Substitutions in a minibinder against a bacterial 4'-phosphopantetheinyl transferase domain-containing protein

The target was a bacterial 4'-phosphopantetheinyl transferase domain-containing protein.

Target sequence: MIETLNLAGIEIYLTRFTPGETGRGQMEAQKSAVSRLLTAIAGEKHQLCHHDDGSPYIEGFGREISISHCKGYAAIGIGGSVRIGIDIETPRATLRRVTRKFLSEEERQRFTDDDALLTAWTMKEALYKAVGIAGIDFANGVRLPQAGSQLTEIAGTVYRVESTAIDNARLTAAVPADIIP

Starting binder sequence: MQSFLRKIANEYGSQAAIVLLLLQEIFGENPLIEEFLTEEKLERIQESDEEDDDEFEKEFEEYIKSQ

Folding the sequences together gives this model.
């Protein structure tokens, strides 16, 4: 079953899947889920490609996309003509061990419990993908919105960031603000 | 290393990005991390649970010792 939702003005196709019991089975389930989303978006004969930086596109589709998956979830965000980013992730205790690598000093004081860290991680990843600047500092250059705001400015562009809960997971979208209605 | 993070995050997702950052936190900006994180290893990380993160840490520690 495929669900659709809007975050930050971006249409997102979301599906749940049963993870495989083995590593190979888990990868195959994930690939199947992404393929089903691509078929719903662009038809059975879709051709998924990747730029040199690893970011995806659908050959001939003409709209920017962002793909994210984690254990049991796959999502594809569909934008317009500008780069976007989405990220979905289930709870990960390991995030507490790497806060210095993905959060600035100020951000580490704001995002302290596991739920907040998961949300912050998905915001960083979504923004990192949307910004698309080679060499940008993940922790300090990809600045999260201040408390009470959905907006952040990175390298001269304002981005809107919006997160939502999907069961115990977090799904986040990031998009340049000039495409937000 | 920052361009490597972008490629990992884009192609292999959050699980692999988290493991990359974990190795950097523990072992610093060690250039052997990129050599260790082969395509095969990254695929294993994509398929892993968070409990396996410690195993990749141990594997990298052994990899360093063998160099």
């Amino acid at each position: 079953m495929i669900e659709t939702l809007n975050l930050a003005g971006i249409e997102i196709y979301l599906t749940r899947f049963t993870p495989g019991e083995t590593g190979r089975g888990q990868m195959e389930a994930q690939k199947s889920a992404v393929s089903r989303l691509l078929t719903a978006i662009a038809g059975e004969k879709h051709q998924l490609c990747h730029h040199d930086d690893g970011s995806p596109y659908i050959e001939g589709f003409g709209r920017e996309i962002s793909i994210s998956h984690c254990k049991g979830y796959a999502a594809i965000g569909i934008g317009g003509s500008v780069r976007i980013g989405i990220d979905i992730e289930t709870p990960r205790a390991t995030l507490r061990r790497v806060t210095r690598k993905f959060l600035s000093e100020e951000e580490r004081q704001r995002f302290t419990d596991d739920d907040a860290l998961l949300t912050a991680w998905t915001m960083k990843e979504a923004l990192y993908k949307a910004v698309g600047i080679a060499g940008i500092d993940f922790a300090n250059g990809v600045r999260l919105p201040q408390a009470g705001s959905q907006l952040t400015e990175i390298a001269g562009t304002v981005y809107r960031v919006e997160s939502t809960a999907i069961d115990n997971a977090r799904l986040t979208a990031a998009v340049p603000a000039d495409i937000i209605p | 290393m920052q361009s490597f993070l972008r490629k990992i995050a884009n192609e292999y997702g959050s699980q692999a990005a988290i493991v990359l950052l974990l190795l950097q936190e523990i072992f610093g900006e060690n250039p052997l991390i990129e050599e260790f994180l082969t395509e095969e290893k990254l695929e294993r990380i994509q398929e892993s649970d968070e409990e396996d993160d410690d195993e990749f840490e141990k594997e990298f520690e052994e990899y360093i010792k063998s160099q």

All structures, and all judgments of whether a substitution helped, harmed or preserved binding, were computed rather than measured.

Mutant 1. S3->D/I8->V appeared beneficial to predicted binding. In the binder's first helix, S3 had made no lasting contact, whereas D3 hydrogen-bonded to the backbone of target G135. Neither side chain at position 8 engaged the target, but binder R6 now rested against target D53. The added contacts may explain the gain, although neither substitution was tested alone. Both were carried forward.

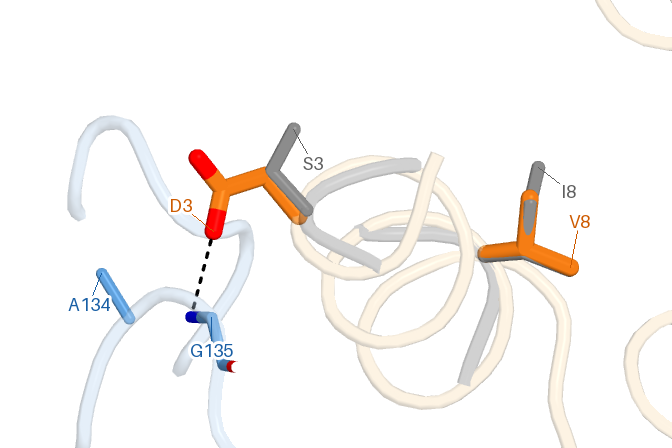
S3->D/I8->V with target A134 and G135; in the close-ups, old side chains are gray, new ones orange and target residues blue. Here and below, any dashes link polar atoms that lie close in one sampled model; some don't hold up in repeat predictions, and the text doesn't count them.

Mutant 2. Incorporating Q2->N/E47->Q was predicted to leave affinity about level with the best design so far. Binder N2 added a hydrogen bond to the backbone of target G135, but binder D3 lost its own, suggesting an even trade. Binder Q47 kept contact with target M27, bonded to its backbone and reached G23 and Q26, without evident benefit. The pair was not kept.

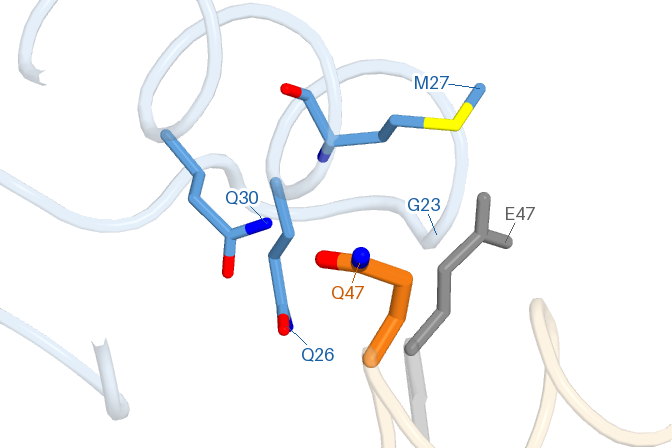
E47->Q with target G23, Q26, M27 and Q30.

Mutant 3. With Q2->N/A9->I/E11->L installed, the design was modelled as a superior binder. The small A9 had only grazed target E125 and K129, while I9 lay against both, along with Y128 and F138. Binder L11 kept the contact with target G54 and added H50, and binder N2 again bonded to the backbone of target G135. Covering aromatic rings with nonpolar side chains plausibly helped, though the credit could not be divided. This became the best design so far.

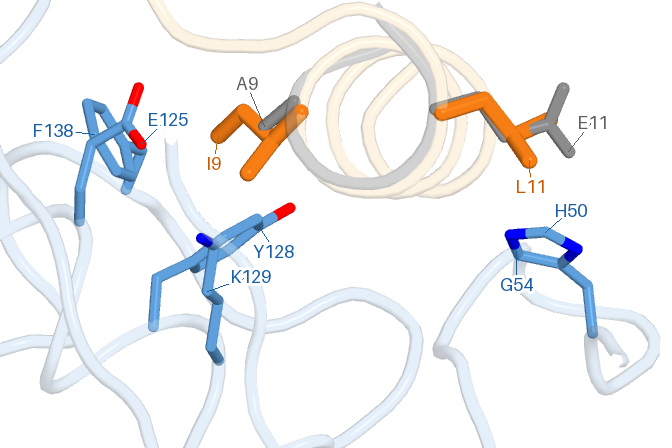
A9->I/E11->L with target H50, G54, E125, Y128, K129 and F138.

Mutant 4. Per the model, I9->F/I18->Y probably did little to alter affinity. Binder F9 exchanged target K129 for W121. In the second helix, Y18 gave up the contact I18 had made with target W121, reached V98 and hydrogen-bonded to the backbone of T94. Binder S14 and A17 also lost interactions with target W121, so the larger rings seemed to redistribute contacts without improving the fit. Neither was retained.

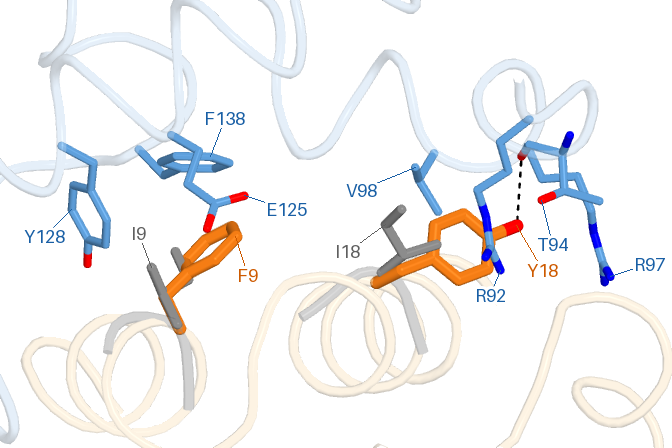
I9->F/I18->Y with target R92, T94, V98, E125, Y128 and F138.

Mutant 5. Against the target, L21->F/E43->D made for an essentially unchanged binder in the prediction. Like L21, F21 sat against target V98, K101, W121 and F138, and it also reached F102, so this largely hydrophobic patch apparently had room for a ring. Shortening binder E43 removed only a faint contact with target M27. The best design so far stood.

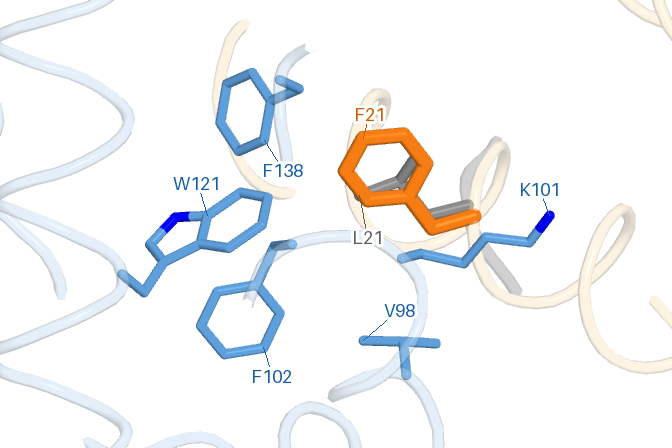
L21->F with target V98, K101, F102, W121 and F138.

Mutant 6. Following L5->W/I9->L, predicted binding was greatly reduced. Binder W5 kept target F138 but lost Y128, while binder L9 kept target E125 and Y128 but lost K129 and F138. Binder N2 and R6 also lost hydrogen bonds to target Y128. The bulky tryptophan, the differently branched leucine or both may have unseated the first helix. The mutant was discarded.

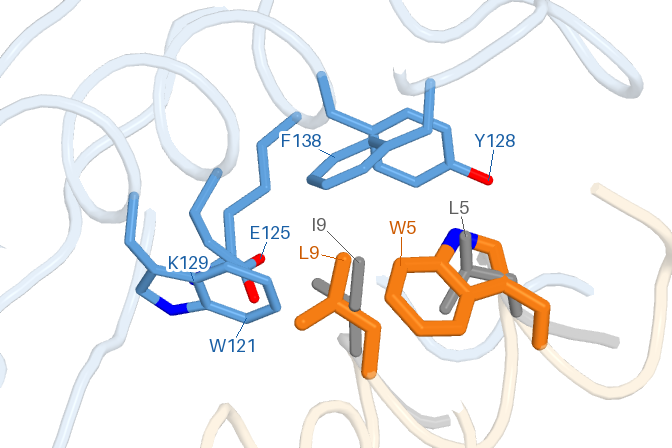
L5->W/I9->L with target W121, E125, Y128, K129 and F138.

Mutant 7. E43->F/D54->S appeared inconsequential for computed binding. Binder F43 settled against target M27, which the glutamate had only brushed, while binder S54 gave up the aspartate's salt bridge with target R97. Either the gain offset the loss or neither contact mattered much. The substitutions were not adopted.

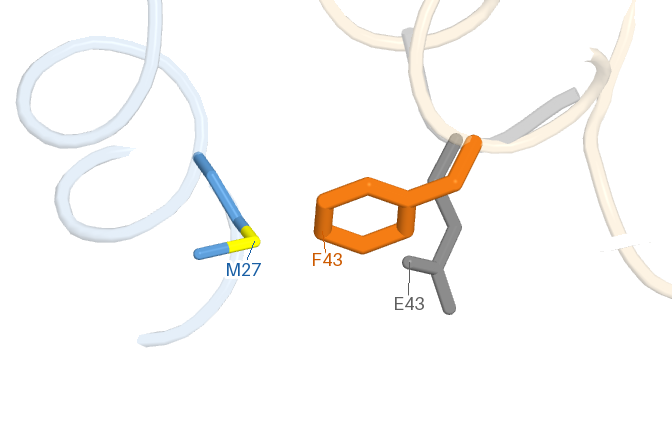
E43->F with target M27.

Mutant 8. Incorporating K7->V/S14->I/E47->D was predicted to reduce affinity sharply. Binder positions 7 and 47 kept their partners, so the clearest change was at 14. The serine had hydrogen-bonded to target D87, W121 and E125, whereas isoleucine, which has no hydroxyl, merely pressed against E89, R92 and W121. A larger nonpolar group among these charged residues was a likely cause, though it was not tested alone. All three were dropped.

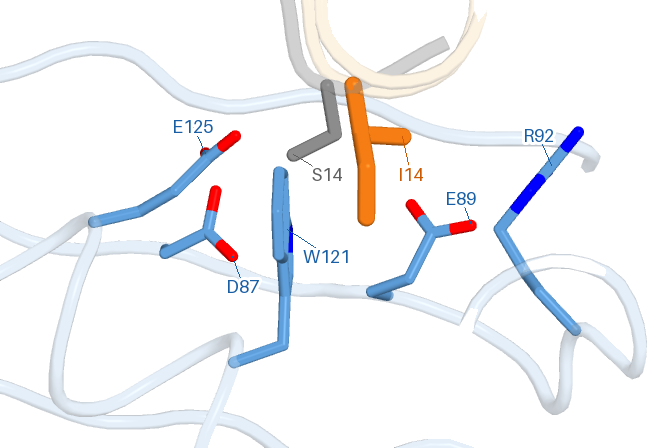
S14->I with target D87, E89, R92, W121 and E125.

Mutant 9. With A17->L/L21->P/E57->T installed, the design was expected to be a far inferior binder. Previously, binder A17 had touched target W121, L21 had occupied the hydrophobic patch, and E57 had formed a salt bridge with target R97. The mutant could not be placed reliably on the target, so its contacts were unknown. Proline lacks the backbone NH that a helix uses for hydrogen bonding and may have distorted the second helix, while L17 may have crowded the tryptophan. Nothing was carried forward.

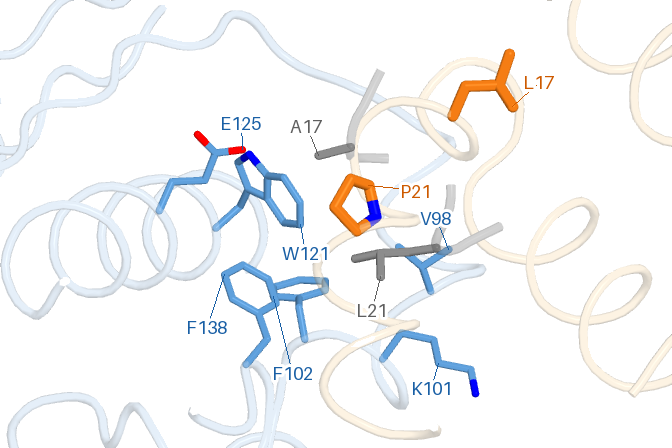
A17->L/L21->P, laid onto the earlier design's pose, with target V98, K101, F102, W121, E125 and F138.

Mutant 10. Per the model, L21->D/D49->P/D53->N probably lowered affinity a great deal. Binder D21 stayed beside target V98 and K101 but lost W121 and F138, as might be expected of a short, charged side chain facing aromatic rings. Binder P49 and N53 gave up salt bridges with target K71 and R92, respectively. Farther away, binder R6 lost its hydrogen bonds to the backbone of target Y128 and I133. Any of these losses could have contributed, and the mutant was set aside.

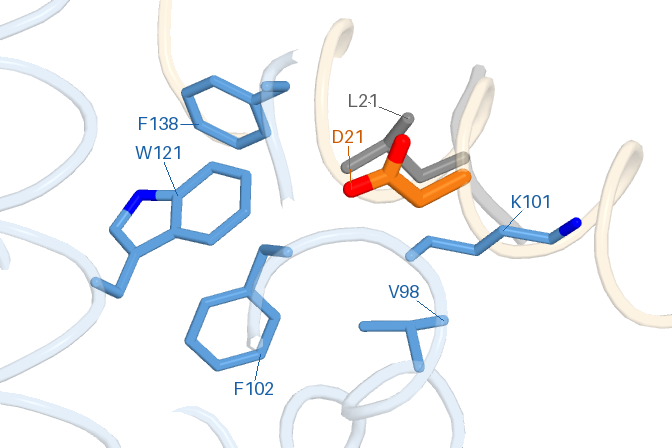
L21->D with target V98, K101, F102, W121 and F138.

Mutant 11. D3->E/I9->V made for a binder of about the same predicted strength. Binder D3 had been only lightly touching target A134 and G135, and E3 found no regular partner. Binder V9 lost target F138 but held E125, Y128 and K129. Valine branches at the same carbon as isoleucine, which may have preserved enough of the fit. The design kept D3 and I9.

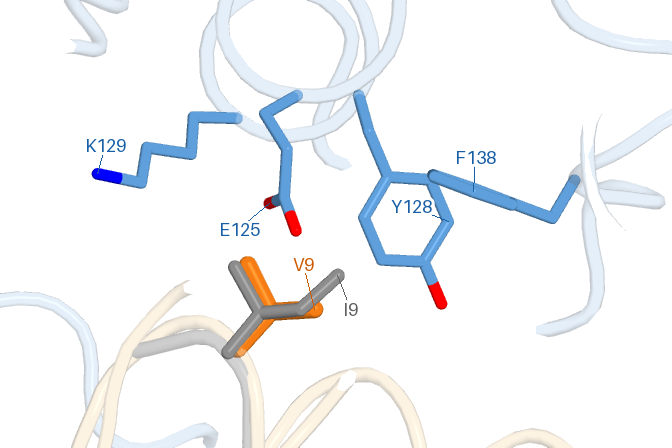
I9->V with target E125, Y128, K129 and F138.

Mutant 12. Following R6->L/A17->Y, computed binding fell steeply. Binder R6 had lain against target D53, Y128 and G132 and hydrogen-bonded to the backbone of Y128 and I133, which a leucine side chain cannot do. Tyrosine also needed far more room than binder A17 had taken beside target W121. With no trustworthy structure of the complex, both explanations remained inferences. Neither substitution was kept.

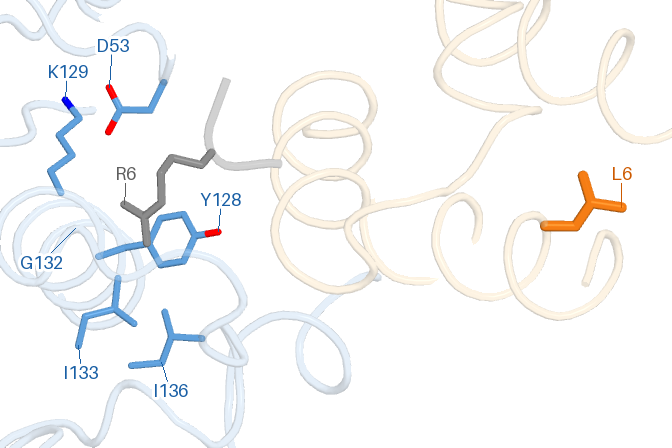
R6->L, laid onto the earlier design's pose, with target D53, Y128, G132 and I133.

Mutant 13. L21->D/Q24->D appeared highly detrimental to predicted binding. Binder L21 had covered the hydrophobic patch, whereas Q24 had only skimmed target K101. The mutant's position on the target was too uncertain to assign contacts. Together with mutant 10, this suggested that the patch tolerated a carboxylate poorly, even with a lysine nearby, although L21->D was never tested alone. The pair was rejected.

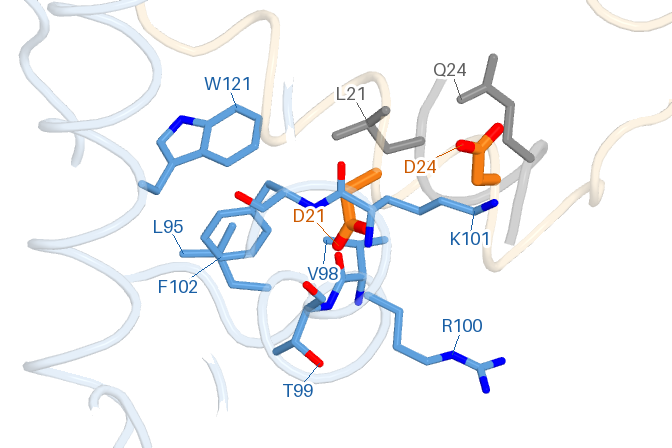
L21->D/Q24->D, laid onto the earlier design's pose, with target V98, R100, K101, F102 and W121.

Mutant 14. Incorporating N10->D/Q46->Y/E47->V was expected to reduce affinity severely. Binder N10 had hydrogen-bonded to the backbone of target D53 and touched G54 and S55. D10 lost all of this, perhaps repelled by the acidic loop, and binder R6 again lost its bonds to the target backbone. In the fourth helix, Y46 gained hydrogen bonds to target Q26 and Q30, while V47 traded target G23 and M27 for T22, Q26 and K71. These new contacts evidently did not compensate, and the best design so far remained.

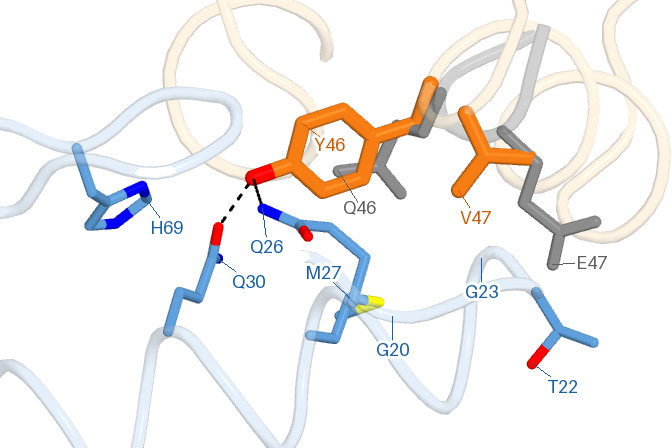
Q46->Y/E47->V, with the old binder laid onto the new pose, beside target T22, G23, Q26, M27 and Q30.

Mutant 15. With L5->I/L21->M/L22->M installed, the design was modelled as an inferior binder. M21 preserved the leucine's contacts, but M22 lost target V98, and binder I5 lost target F138 and nearly lost Y128. The hydrogen bonds from binder R6 to the target backbone also disappeared. Since all three side chains remained hydrophobic, shape seemed to matter as well. The leucines stayed.

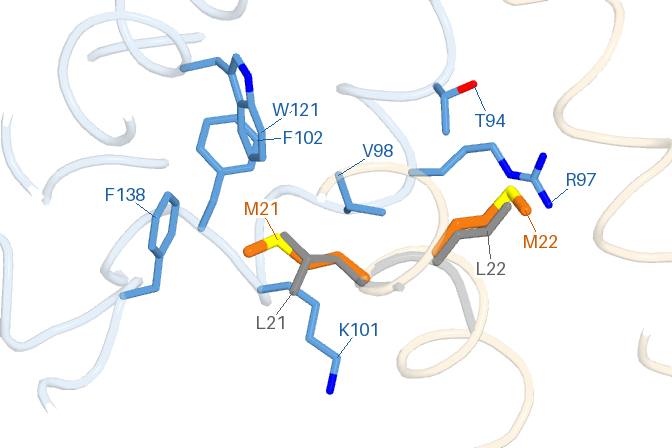
L21->M/L22->M with target T94, R97, V98, K101, W121 and F138.

Mutant 16. Per the model, E47->Q/D53->V probably boosted affinity. Binder Q47 touched target G23 and M27 just as the glutamate had. Binder V53 rested on target T94, giving up the aspartate's hydrogen bond to that residue and its salt bridge with R92, while binder S14 gained a hydrogen bond to target E89. These contacts did not clearly explain the gain, though removing charges may have made it cheaper to shed water on binding. Both substitutions entered the best design so far.

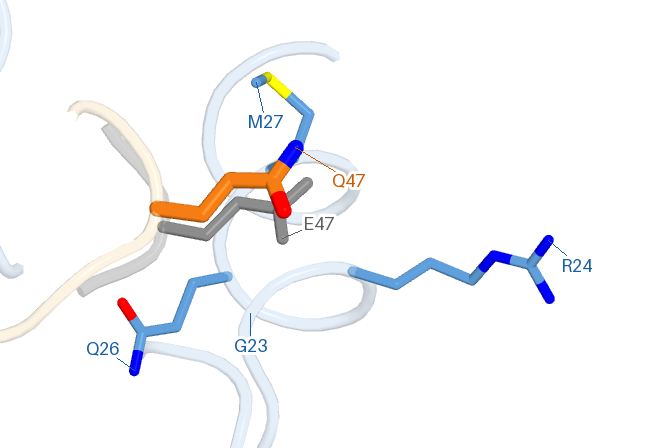
E47->Q with target G23, R24, Q26 and M27.

Mutant 17. Against the target, I9->T/D49->Y made for a roughly equivalent binder in the prediction. Binder T9 kept target Y128 and K129 but lost E125 and F138. Binder Y49 replaced the salt bridge to target K71 with packing against K71 and Q26, plus hydrogen bonds to Q26 and the backbone of G20. Gains and losses may have balanced, and the pair was not adopted.

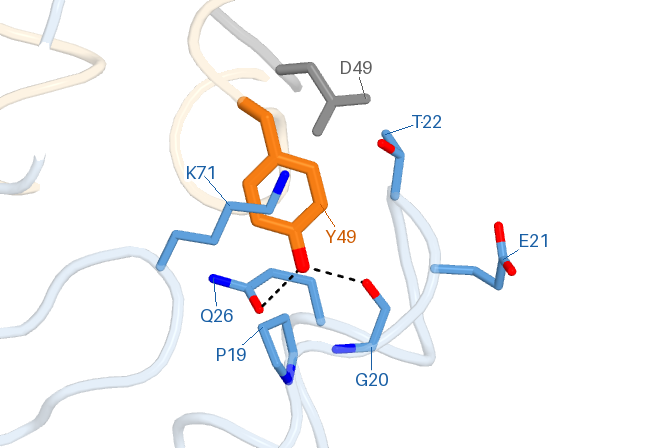
D49->Y with target G20, Q26 and K71.

The best design overall was mutant 16, which carried Q2->N/S3->D/I8->V/A9->I/E11->L/E47->Q/D53->V relative to the start. It was predicted to bind far better than the starting design, and its interface was modelled with confidence.

Final binder sequence: MNDFLRKVINLYGSQAAIVLLLLQEIFGENPLIEEFLTEEKLERIQQSDEEDVDEFEKEFEEYIKSQ

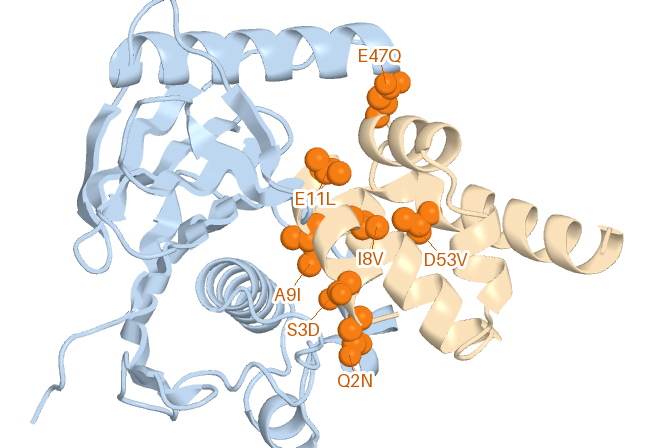
The whole final complex, with the target pale blue, the binder pale orange and side chains that differ from the start as orange spheres.

The predictions favored a binder anchored by its first two helices, although substitutions always came in groups, so each position's role was inferred. In the first helix, they favored arginine at 6 and asparagine at 10 for hydrogen bonding to the target backbone, leucine at 5 against target Y128 and F138, and leucine at 11 beside target H50. Isoleucine suited position 9, and mutants with valine, threonine or phenylalanine there held level. In the second helix, they favored a small hydroxyl at 14 among the target's acidic residues, alanine at 17 against target W121, and hydrophobic side chains at 18, 21 and 22 over the surface around target V98 and W121.

The later part of the binder seemed more forgiving. Neutral residues at 47 and 53 were favored together, and salt bridges from 49, 53 or 54 could each be given up without a net predicted cost. The changes to avoid, each seen in a mutant predicted to bind much worse, were tryptophan at 5, leucine at 6, aspartate at 10, isoleucine at 14, large side chains at 17, and aspartate or proline at 21.